Biochemist: The target is phosphinothricin acetyltransferase: MPYAHRLATRDDLPAIVDIYNAAIPAKASTCDLEPVDVSAREAWFAESHPDRRPVWVGHEPGSPRTVTGYLSFDPFLNGRPGYDVTADLAIYLHPDHRGRGQGHHLLDEAIAHAPRLGVRTLAASIFAANEASIRLFRSHGFQQWGLLPGVADLEGVVHDLVFVGRSVGDAAP

The starting minibinder is: MEYLAGKIKTPSPAFKLAFRALYRLARNPDSPDAADDKAEIKRLMAEMSEVEREYFRRLARWNGIDLDD

The two are predicted to dock like this:
Amino acid sequence: MPYAHRLATRDDLPAIVDIYNAAIPAKASTCDLEPVDVSAREAWFAESHPDRRPVWVGHEPGSPRTVTGYLSFDPFLNGRPGYDVTADLAIYLHPDHRGRGQGHHLLDEAIAHAPRLGVRTLAASIFAANEASIRLFRSHGFQQWGLLPGVADLEGVVHDLVFVGRSVGDAAP
Amino acid sequence: MEYLAGKIKTPSPAFKLAFRALYRLARNPDSPDAADDKAEIKRLMAEMSEVEREYFRRLARWNGIDLDD
């Protein structure tokens, strides 16, 4: 079954937080080592903008209120205005909806949509140990732009951060 | 589907400590420390509210950790 997506609303925050917290123990997907709560994500969501930096939720067809994943277009490098042409992507999938093509759907749609947001460049930061995420992004034309060795310590294990990126729209080769 | 994160305002200290043990256990379930991490989780779960215990069990299950054995 193909996945669909829509703009997130505040009512989606419990689902977004459940999905994020489930990802913390798995695959070194985030720097957080403690669960986040809904109130912390309210501030993050309030800074999103549907026309500039949307948050999307994924769902199965016919079930738009059952959130199966999310994608956010985040500010690049703390969002200084010169970086407004670049968005940093984050993708998180509900554990029961991984390996079923949802990541490919969300990433395809983000690449196609980005020019409408005034974005010319998509980037992502992925721990080197997260091989599934690196493969997903590389299969969609992202290239490694950098490696930052040893920049995170997650419960006593040091991780390298891979920086991937690609052009979108008329700027794409 | 019921998303339990909305029913928990601030994770308790016991939840946070158990979550770090869950992180280590999920990273390497075959570690020599796995039995100790699981025992620590079970001990800390007795200090949680019922809603927190239910949420923690879901997080453990979603990461392939069976807390009932």
């Amino acid at each position: 079954m193909p996945y669909a997506h829509r703009l997130a609303t505040r009512d989606d925050l419990p689902a977004i937080v459940d999905i994020y917290n489930a990802a913390i123990p798995a695959k070194a997907s985030t720097c957080d080592l403690e669960p986040v709560d809904v109130s912390a994500r309210e501030a993050w969501f309030a800074e999103s903008h549907p026309d500039r930096r949307p948050v999307w939720v994924g769902h199965e067809p016919g079930s738009p209120r059952t959130v199966t994943g999310y994608l956010s277009f985040d500010p690049f490098l703390n969002g200084r205005p010169g970086y407004d042409v670049t968005a940093d992507l984050a993708i998180y999938l509900h554990p029961d909806h991984r390996g079923r093509g949802q990541g490919h759907h969300l990433l395809d749609e983000a690449i196609a949509h980005a020019p409408r947001l005034g974005v010319r460049t998509l980037a992502a930061s992925i721990f080197a140990a997260n091989e599934a995420s690196i493969r997903l992004f590389r299969s969609h034309g992202f290239q490694q732009w950098g490696l930052l060795p040893g920049v995170a310590d997650l419960e006593g294990v040091v991780h390298d951060l891979v920086f991937v990126g690609r052009s979108v729209g008329d700027a794409a080769p | 589907m019921e998303y339990l994160a909305g029913k928990i305002k601030t994770p308790s200290p016991a939840f946070k400590l158990a979550f770090r043990a869950l992180y280590r256990l999920a990273r390497n379930p075959d570690s020599p420390d796995a039995a100790d991490d699981k025992a620590e989780i079970k001990r800390l779960m007795a200090e949680m509210s019922e809603v927190e215990r239910e949420y923690f069990r879901r997080l453990a299950r979603w990461n392939g950790i069976d807390l009932d054995d």

Structural biologist: All structures and binding effects here are computed, not measured.

Biochemist: Binder W62, in helix 3, rests against target A22, H94 and P95. Could W62->G weaken the interaction?

Structural biologist: Yes, it is predicted to, and the model cannot place this variant reliably. Glycine probably sacrifices both the ring's packing and some helix stability.

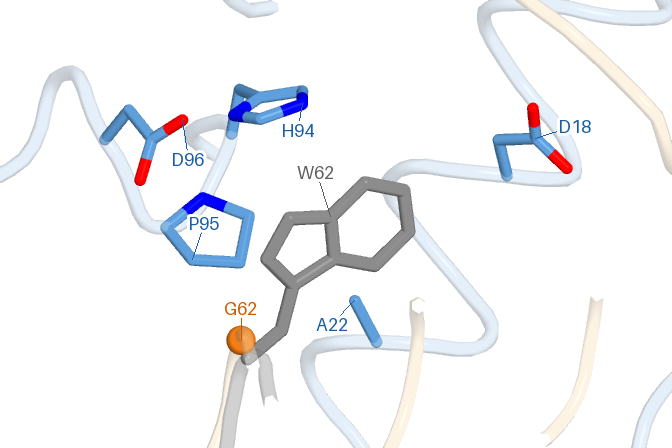
W62->G near target A22, H94 and P95, with the old side chain gray, the new residue orange and target residues blue. These views use one predicted model apiece and draw its polar contacts as dashes; the description keeps to bonds found in a majority of the models.

Biochemist: Binder loop residue A5 touches target V17 and D18, its backbone hydrogen-bonding to D18. In helix 3, R61 grazes target D96. Is A5->I/R61->H a gain, a loss or neutral?

Structural biologist: A predicted loss, with no dependable structure. Isoleucine may crowd a snug site, but either swap could be responsible.

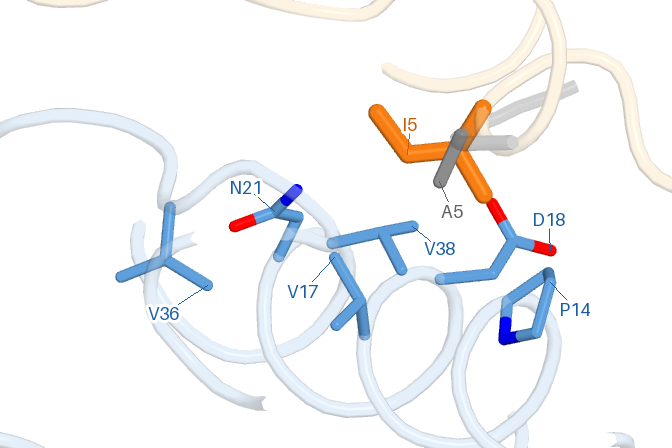
A5->I near target V17 and D18.

Biochemist: Binder Y3, in that loop, lies against target P14, A15 and D18 and hydrogen-bonds to the target's V67 backbone. Is binding impaired by Y3->P?

Structural biologist: No, it is preserved in the model. Proline retains target P14 and A15, suggesting that tyrosine's other contacts are dispensable. The starting design remains our reference, the best so far.

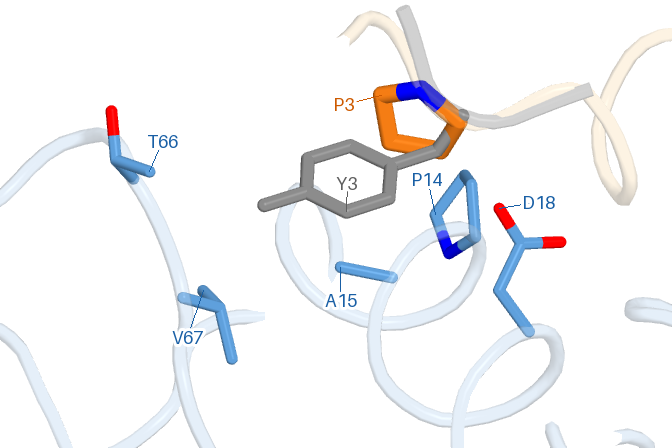
Y3->P near target P14, A15, D18 and V67.

Biochemist: Binder L22, in helix 1, touches target P25. Might L22->I bind more poorly?

Structural biologist: Yes, poorer binding is expected, and the placement becomes uncertain. Isoleucine branches nearer the backbone, which may suit this helical contact less well.

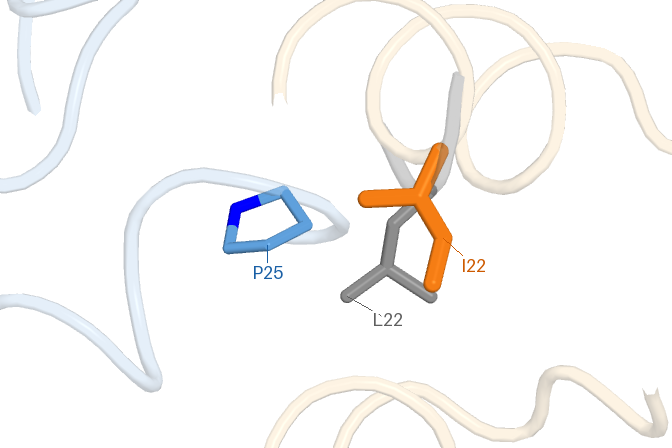
L22->I near target P25.

Biochemist: On the same helix, F19 contacts target I24, P25, L33, E34 and P35. Could F19->L weaken the interaction?

Structural biologist: Yes, weaker binding is predicted. No trustworthy arrangement emerges, but leucine may be too small to cover this broad, largely nonpolar patch.

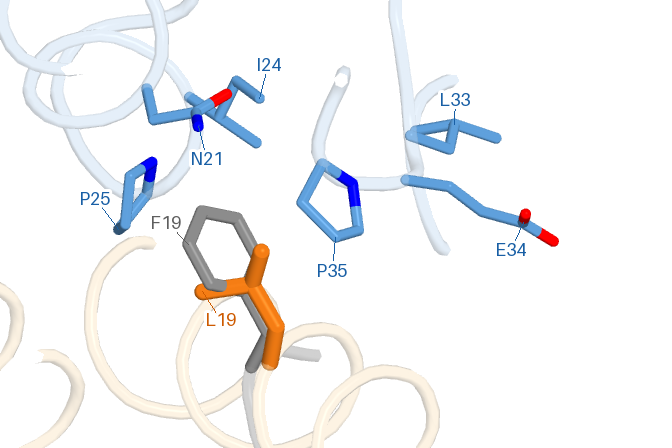
F19->L near target I24, P25, L33, E34 and P35.

Biochemist: Binder loop residue P11 leans on target P35. How would you label P11->Y: gain, loss or neutral?

Structural biologist: A large predicted gain, making this the reference. Tyrosine spans target P35, V36 and D37 and hydrogen-bonds to target N21 and the V36 backbone. That extra reach apparently outweighs the hydrogen bonds binder R27 loses to the target backbone.

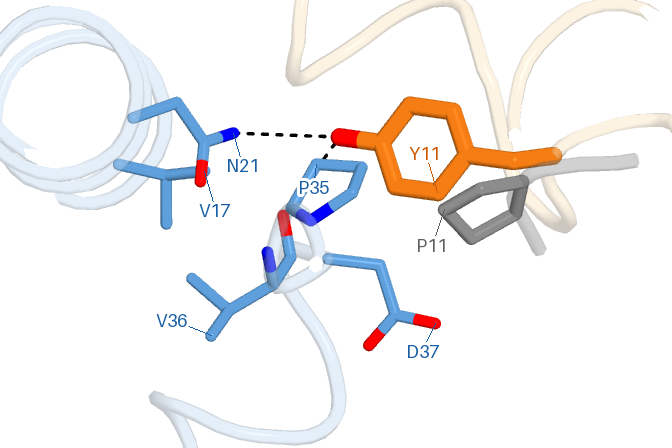
P11->Y near target N21, P35, V36 and D37.

Biochemist: Binder Y3 still touches target P14, A15, D18 and V67, while Y23 in helix 1 covers target I24, P25, L33 and E155. Does Y3->P/Y23->S impair binding?

Structural biologist: No, predicted binding improves, and both swaps join the reference. Proline keeps target P14 and A15, serine keeps only target P25, and binder W62 gains target D18. Proline's earlier neutrality points toward serine, but serine is not tested alone, and the contacts don't readily explain the gain.

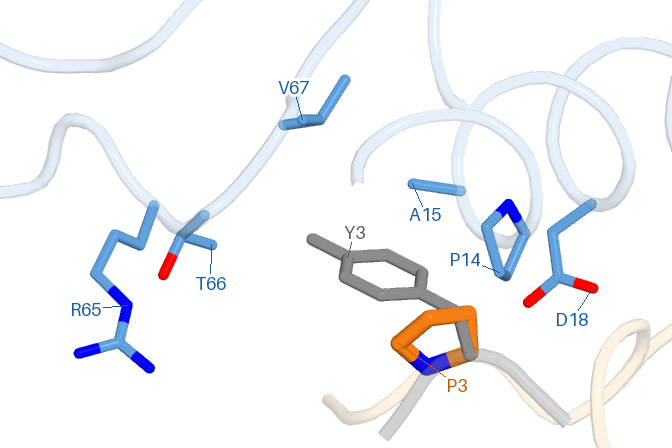
Y3->P near target P14, A15, D18 and T66.

Biochemist: Binder loop residue G6 just brushes target P14 and V38. Would you expect poorer binding from G6->N?

Structural biologist: Yes, the prediction is poorer. Asparagine settles against target P14, but binder R20 loses its salt bridge to target E34. The loop may need glycine's flexibility.

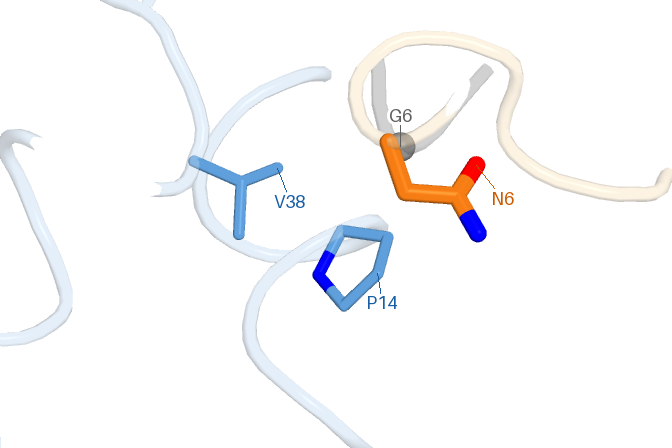
G6->N near target P14 and V38.

Biochemist: Binder F15, in helix 1, sits against target P35. Could F15->M weaken the interaction?

Structural biologist: Unlikely; computed binding stays similar. Methionine makes no lasting contact, but binder K16 and F19 pick up target E34 and L33 respectively, perhaps compensating. The reference keeps F15.

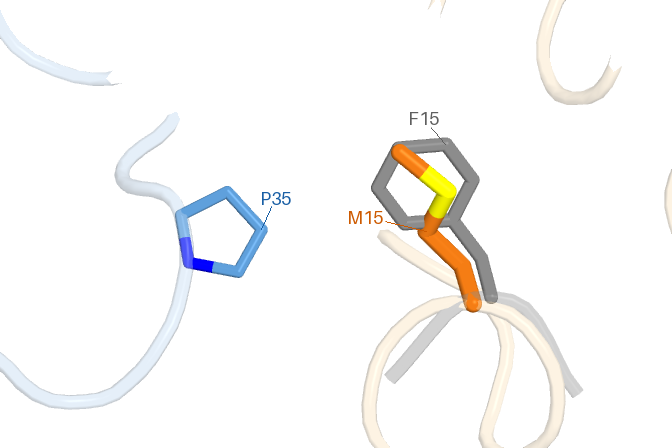
F15->M near target P35.

Biochemist: Binder R27, in helix 1, touches target K27 and V157, hydrogen-bonds to the target's L154 backbone and forms a salt bridge with target E155. Gain, loss or neutral for R27->Q?

Structural biologist: A predicted gain, carried into the reference. Glutamine still touches target K27 and hydrogen-bonds to the target's A26 backbone, while binder S23 bonds to the target's P25 backbone. These bonds, and removing a positive charge beside a lysine, may more than repay the lost salt bridge.

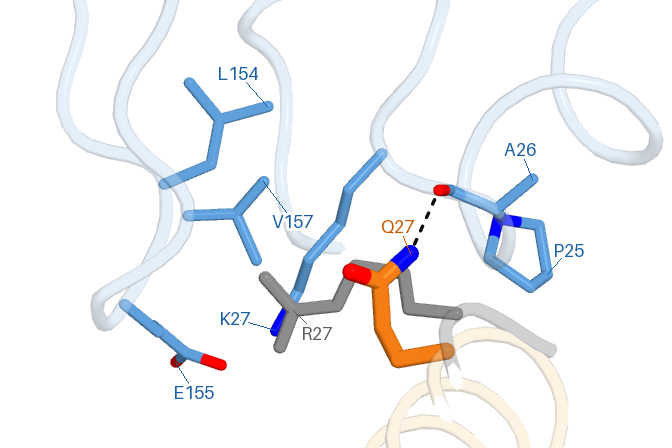
R27->Q near target A26, K27 and E155.

Biochemist: Binder F15 touches target P35. Y55, in helix 3, lies against target D18 and hydrogen-bonds to it and target N21. Is binding impaired by F15->D/Y55->W?

Structural biologist: Yes, severely, in the model. Aspartate finds no stable partner, tryptophan only skims target D18 and A22, and the binder's opening loop rearranges its contacts. Losing tyrosine's hydroxyl and putting charge beside a nonpolar patch could both hurt; this step cannot separate them.

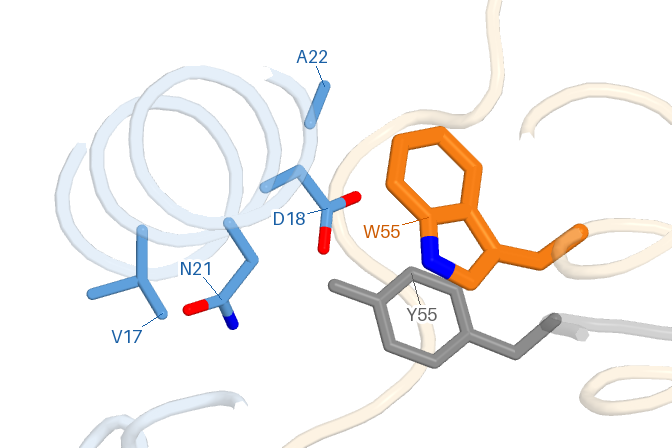
Y55->W near target D18, N21 and A22.

Biochemist: In that loop, L4 hydrogen-bonds through its backbone to target D18, and G6 grazes target P14 and V38. Might L4->F/G6->P bind more poorly?

Structural biologist: Yes, much poorer binding is expected. The backbone bond survives and proline meets target P14, but binder Y55 loses its packing against target D18. A bulkier, stiffer loop may fit badly.

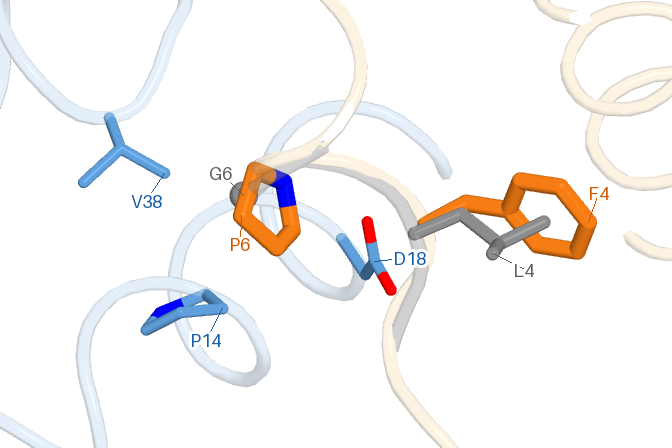
L4->F/G6->P near target P14, D18 and V38.

Biochemist: Binder L59, in helix 3, rests on target N21. Could L59->E weaken the interaction?

Structural biologist: Yes, the predicted weakening is large. Glutamate hardly engages target N21, A22 or P25, and binder L22 and A26 both lose target P25. Burying a charge here is probably costly enough to unsettle neighboring packing.

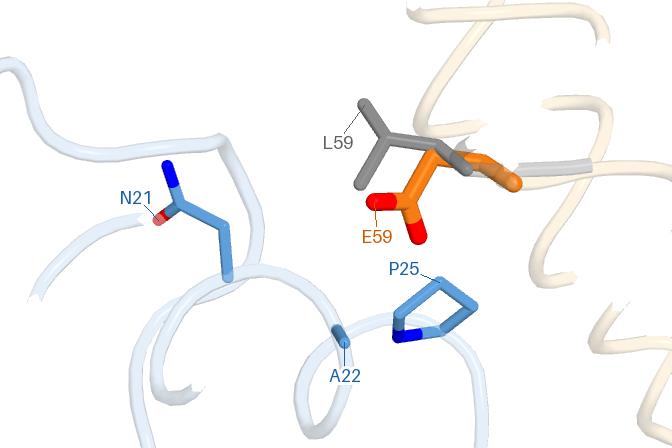
L59->E near target N21, A22 and P25.

Biochemist: Binder Y11 covers target P35 through D37 and hydrogen-bonds to target N21 and V36; binder S23 touches and bonds to target P25. How would you classify Y11->G/S23->L?

Structural biologist: As a large predicted loss. Glycine holds no contact, while leucine trades target P25 for L33, L154 and E155. Given tyrosine's earlier benefit, its removal probably matters, though leucine's share is unknown.

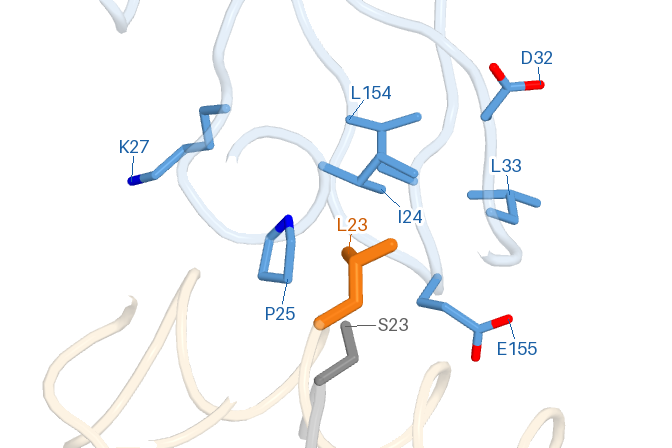
S23->L near target P25, L33, L154 and E155.

Biochemist: Back to binder L4 and its backbone bond to target D18. Is binding impaired by L4->F alone?

Structural biologist: Yes, modelled binding falls. The bond persists, so the contacts don't explain why. The drop is smaller than with L4->F/G6->P, suggesting that proline adds its own penalty.

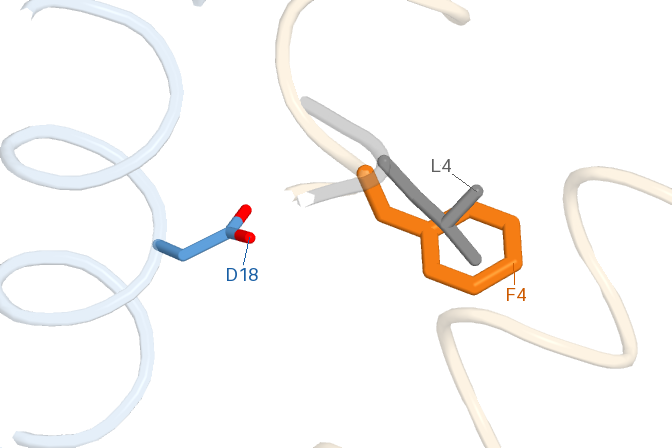
L4->F near target D18.

Biochemist: Binder L4 bonds to target D18, and binder A26, in helix 1, touches target P25. Might L4->M/A26->S bind more poorly?

Structural biologist: No, similar binding is expected, and the reference stands. Both contacts remain, although binder S23 loses its hydrogen bond to target P25. Flexible methionine and small serine are probably close enough in size to the originals.

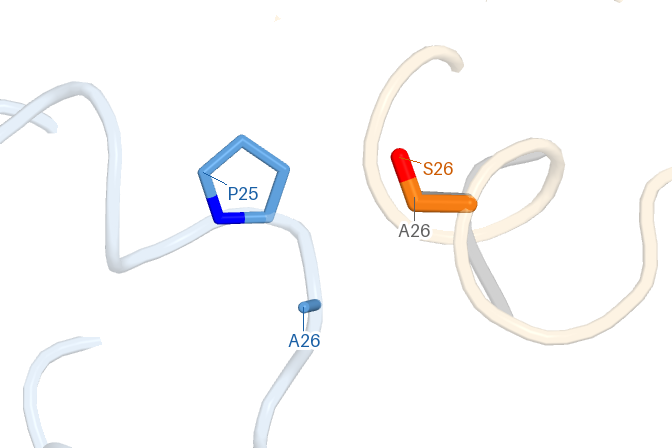
Binder A26->S near target P25 and A26.

Biochemist: Binder R61, in helix 3, now forms a salt bridge with target D96, and L4 has its bond to target D18. Could L4->F/R61->Q weaken the interaction?

Structural biologist: Yes, that is the prediction. The backbone bond holds, but glutamine loses the bridge. Since L4->F is unfavorable alone, this step doesn't establish that the bridge matters.

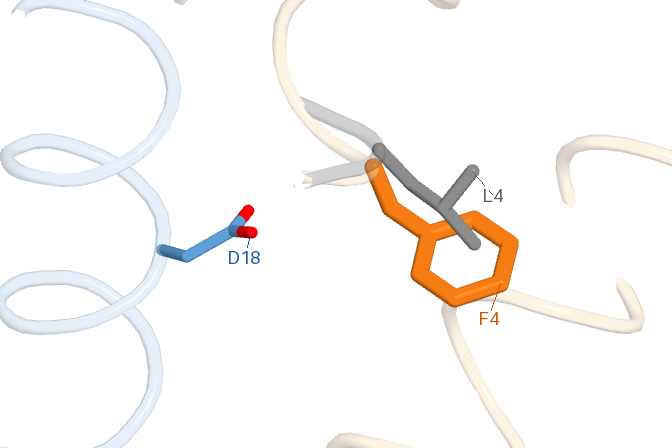
L4->F beside target D18.

Biochemist: Which design comes out best overall?

Structural biologist: The one carrying Y3->P/P11->Y/Y23->S/R27->Q, predicted to bind far better than the start, with a confidently modelled interface: MEPLAGKIKTYSPAFKLAFRALSRLAQNPDSPDAADDKAEIKRLMAEMSEVEREYFRRLARWNGIDLDD

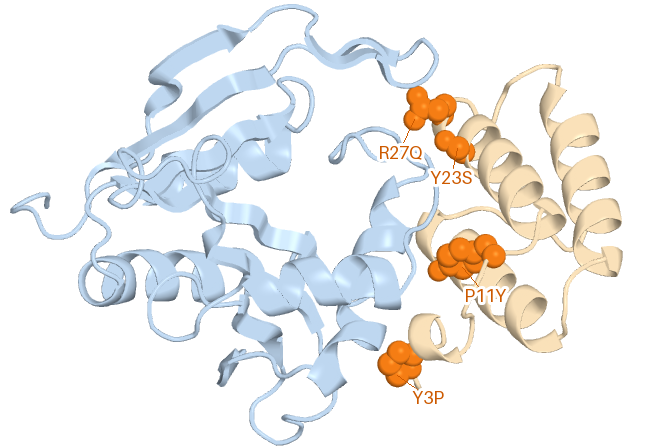
The final complex, with the target pale blue, the binder pale orange and side chains that differ from the start as orange spheres.

Biochemist: So what does this target want from a binder?

Structural biologist: The predictions favor nonpolar packing around target P25 and P35, with hydrogen bonds around target D18 and N21. On the binder, tyrosine at 11 supplies both and brings the clearest gain. The favored packing residues are aromatics at 19 and 62 and leucines at 22 and 59. Glutamine at 27 reaches the target backbone. Serine at 23 and tyrosine at 55 also make hydrogen bonds, though their evidence comes from paired swaps.

Binder position 3 tolerates proline and 15 tolerates methionine. In the opening loop, whose backbone holds target D18, the predictions favor keeping glycine at 6 and avoiding phenylalanine at 4. They also argue against shrinking the aromatics at 11, 19 and 62, placing isoleucine at 22, or putting a negative charge at 59.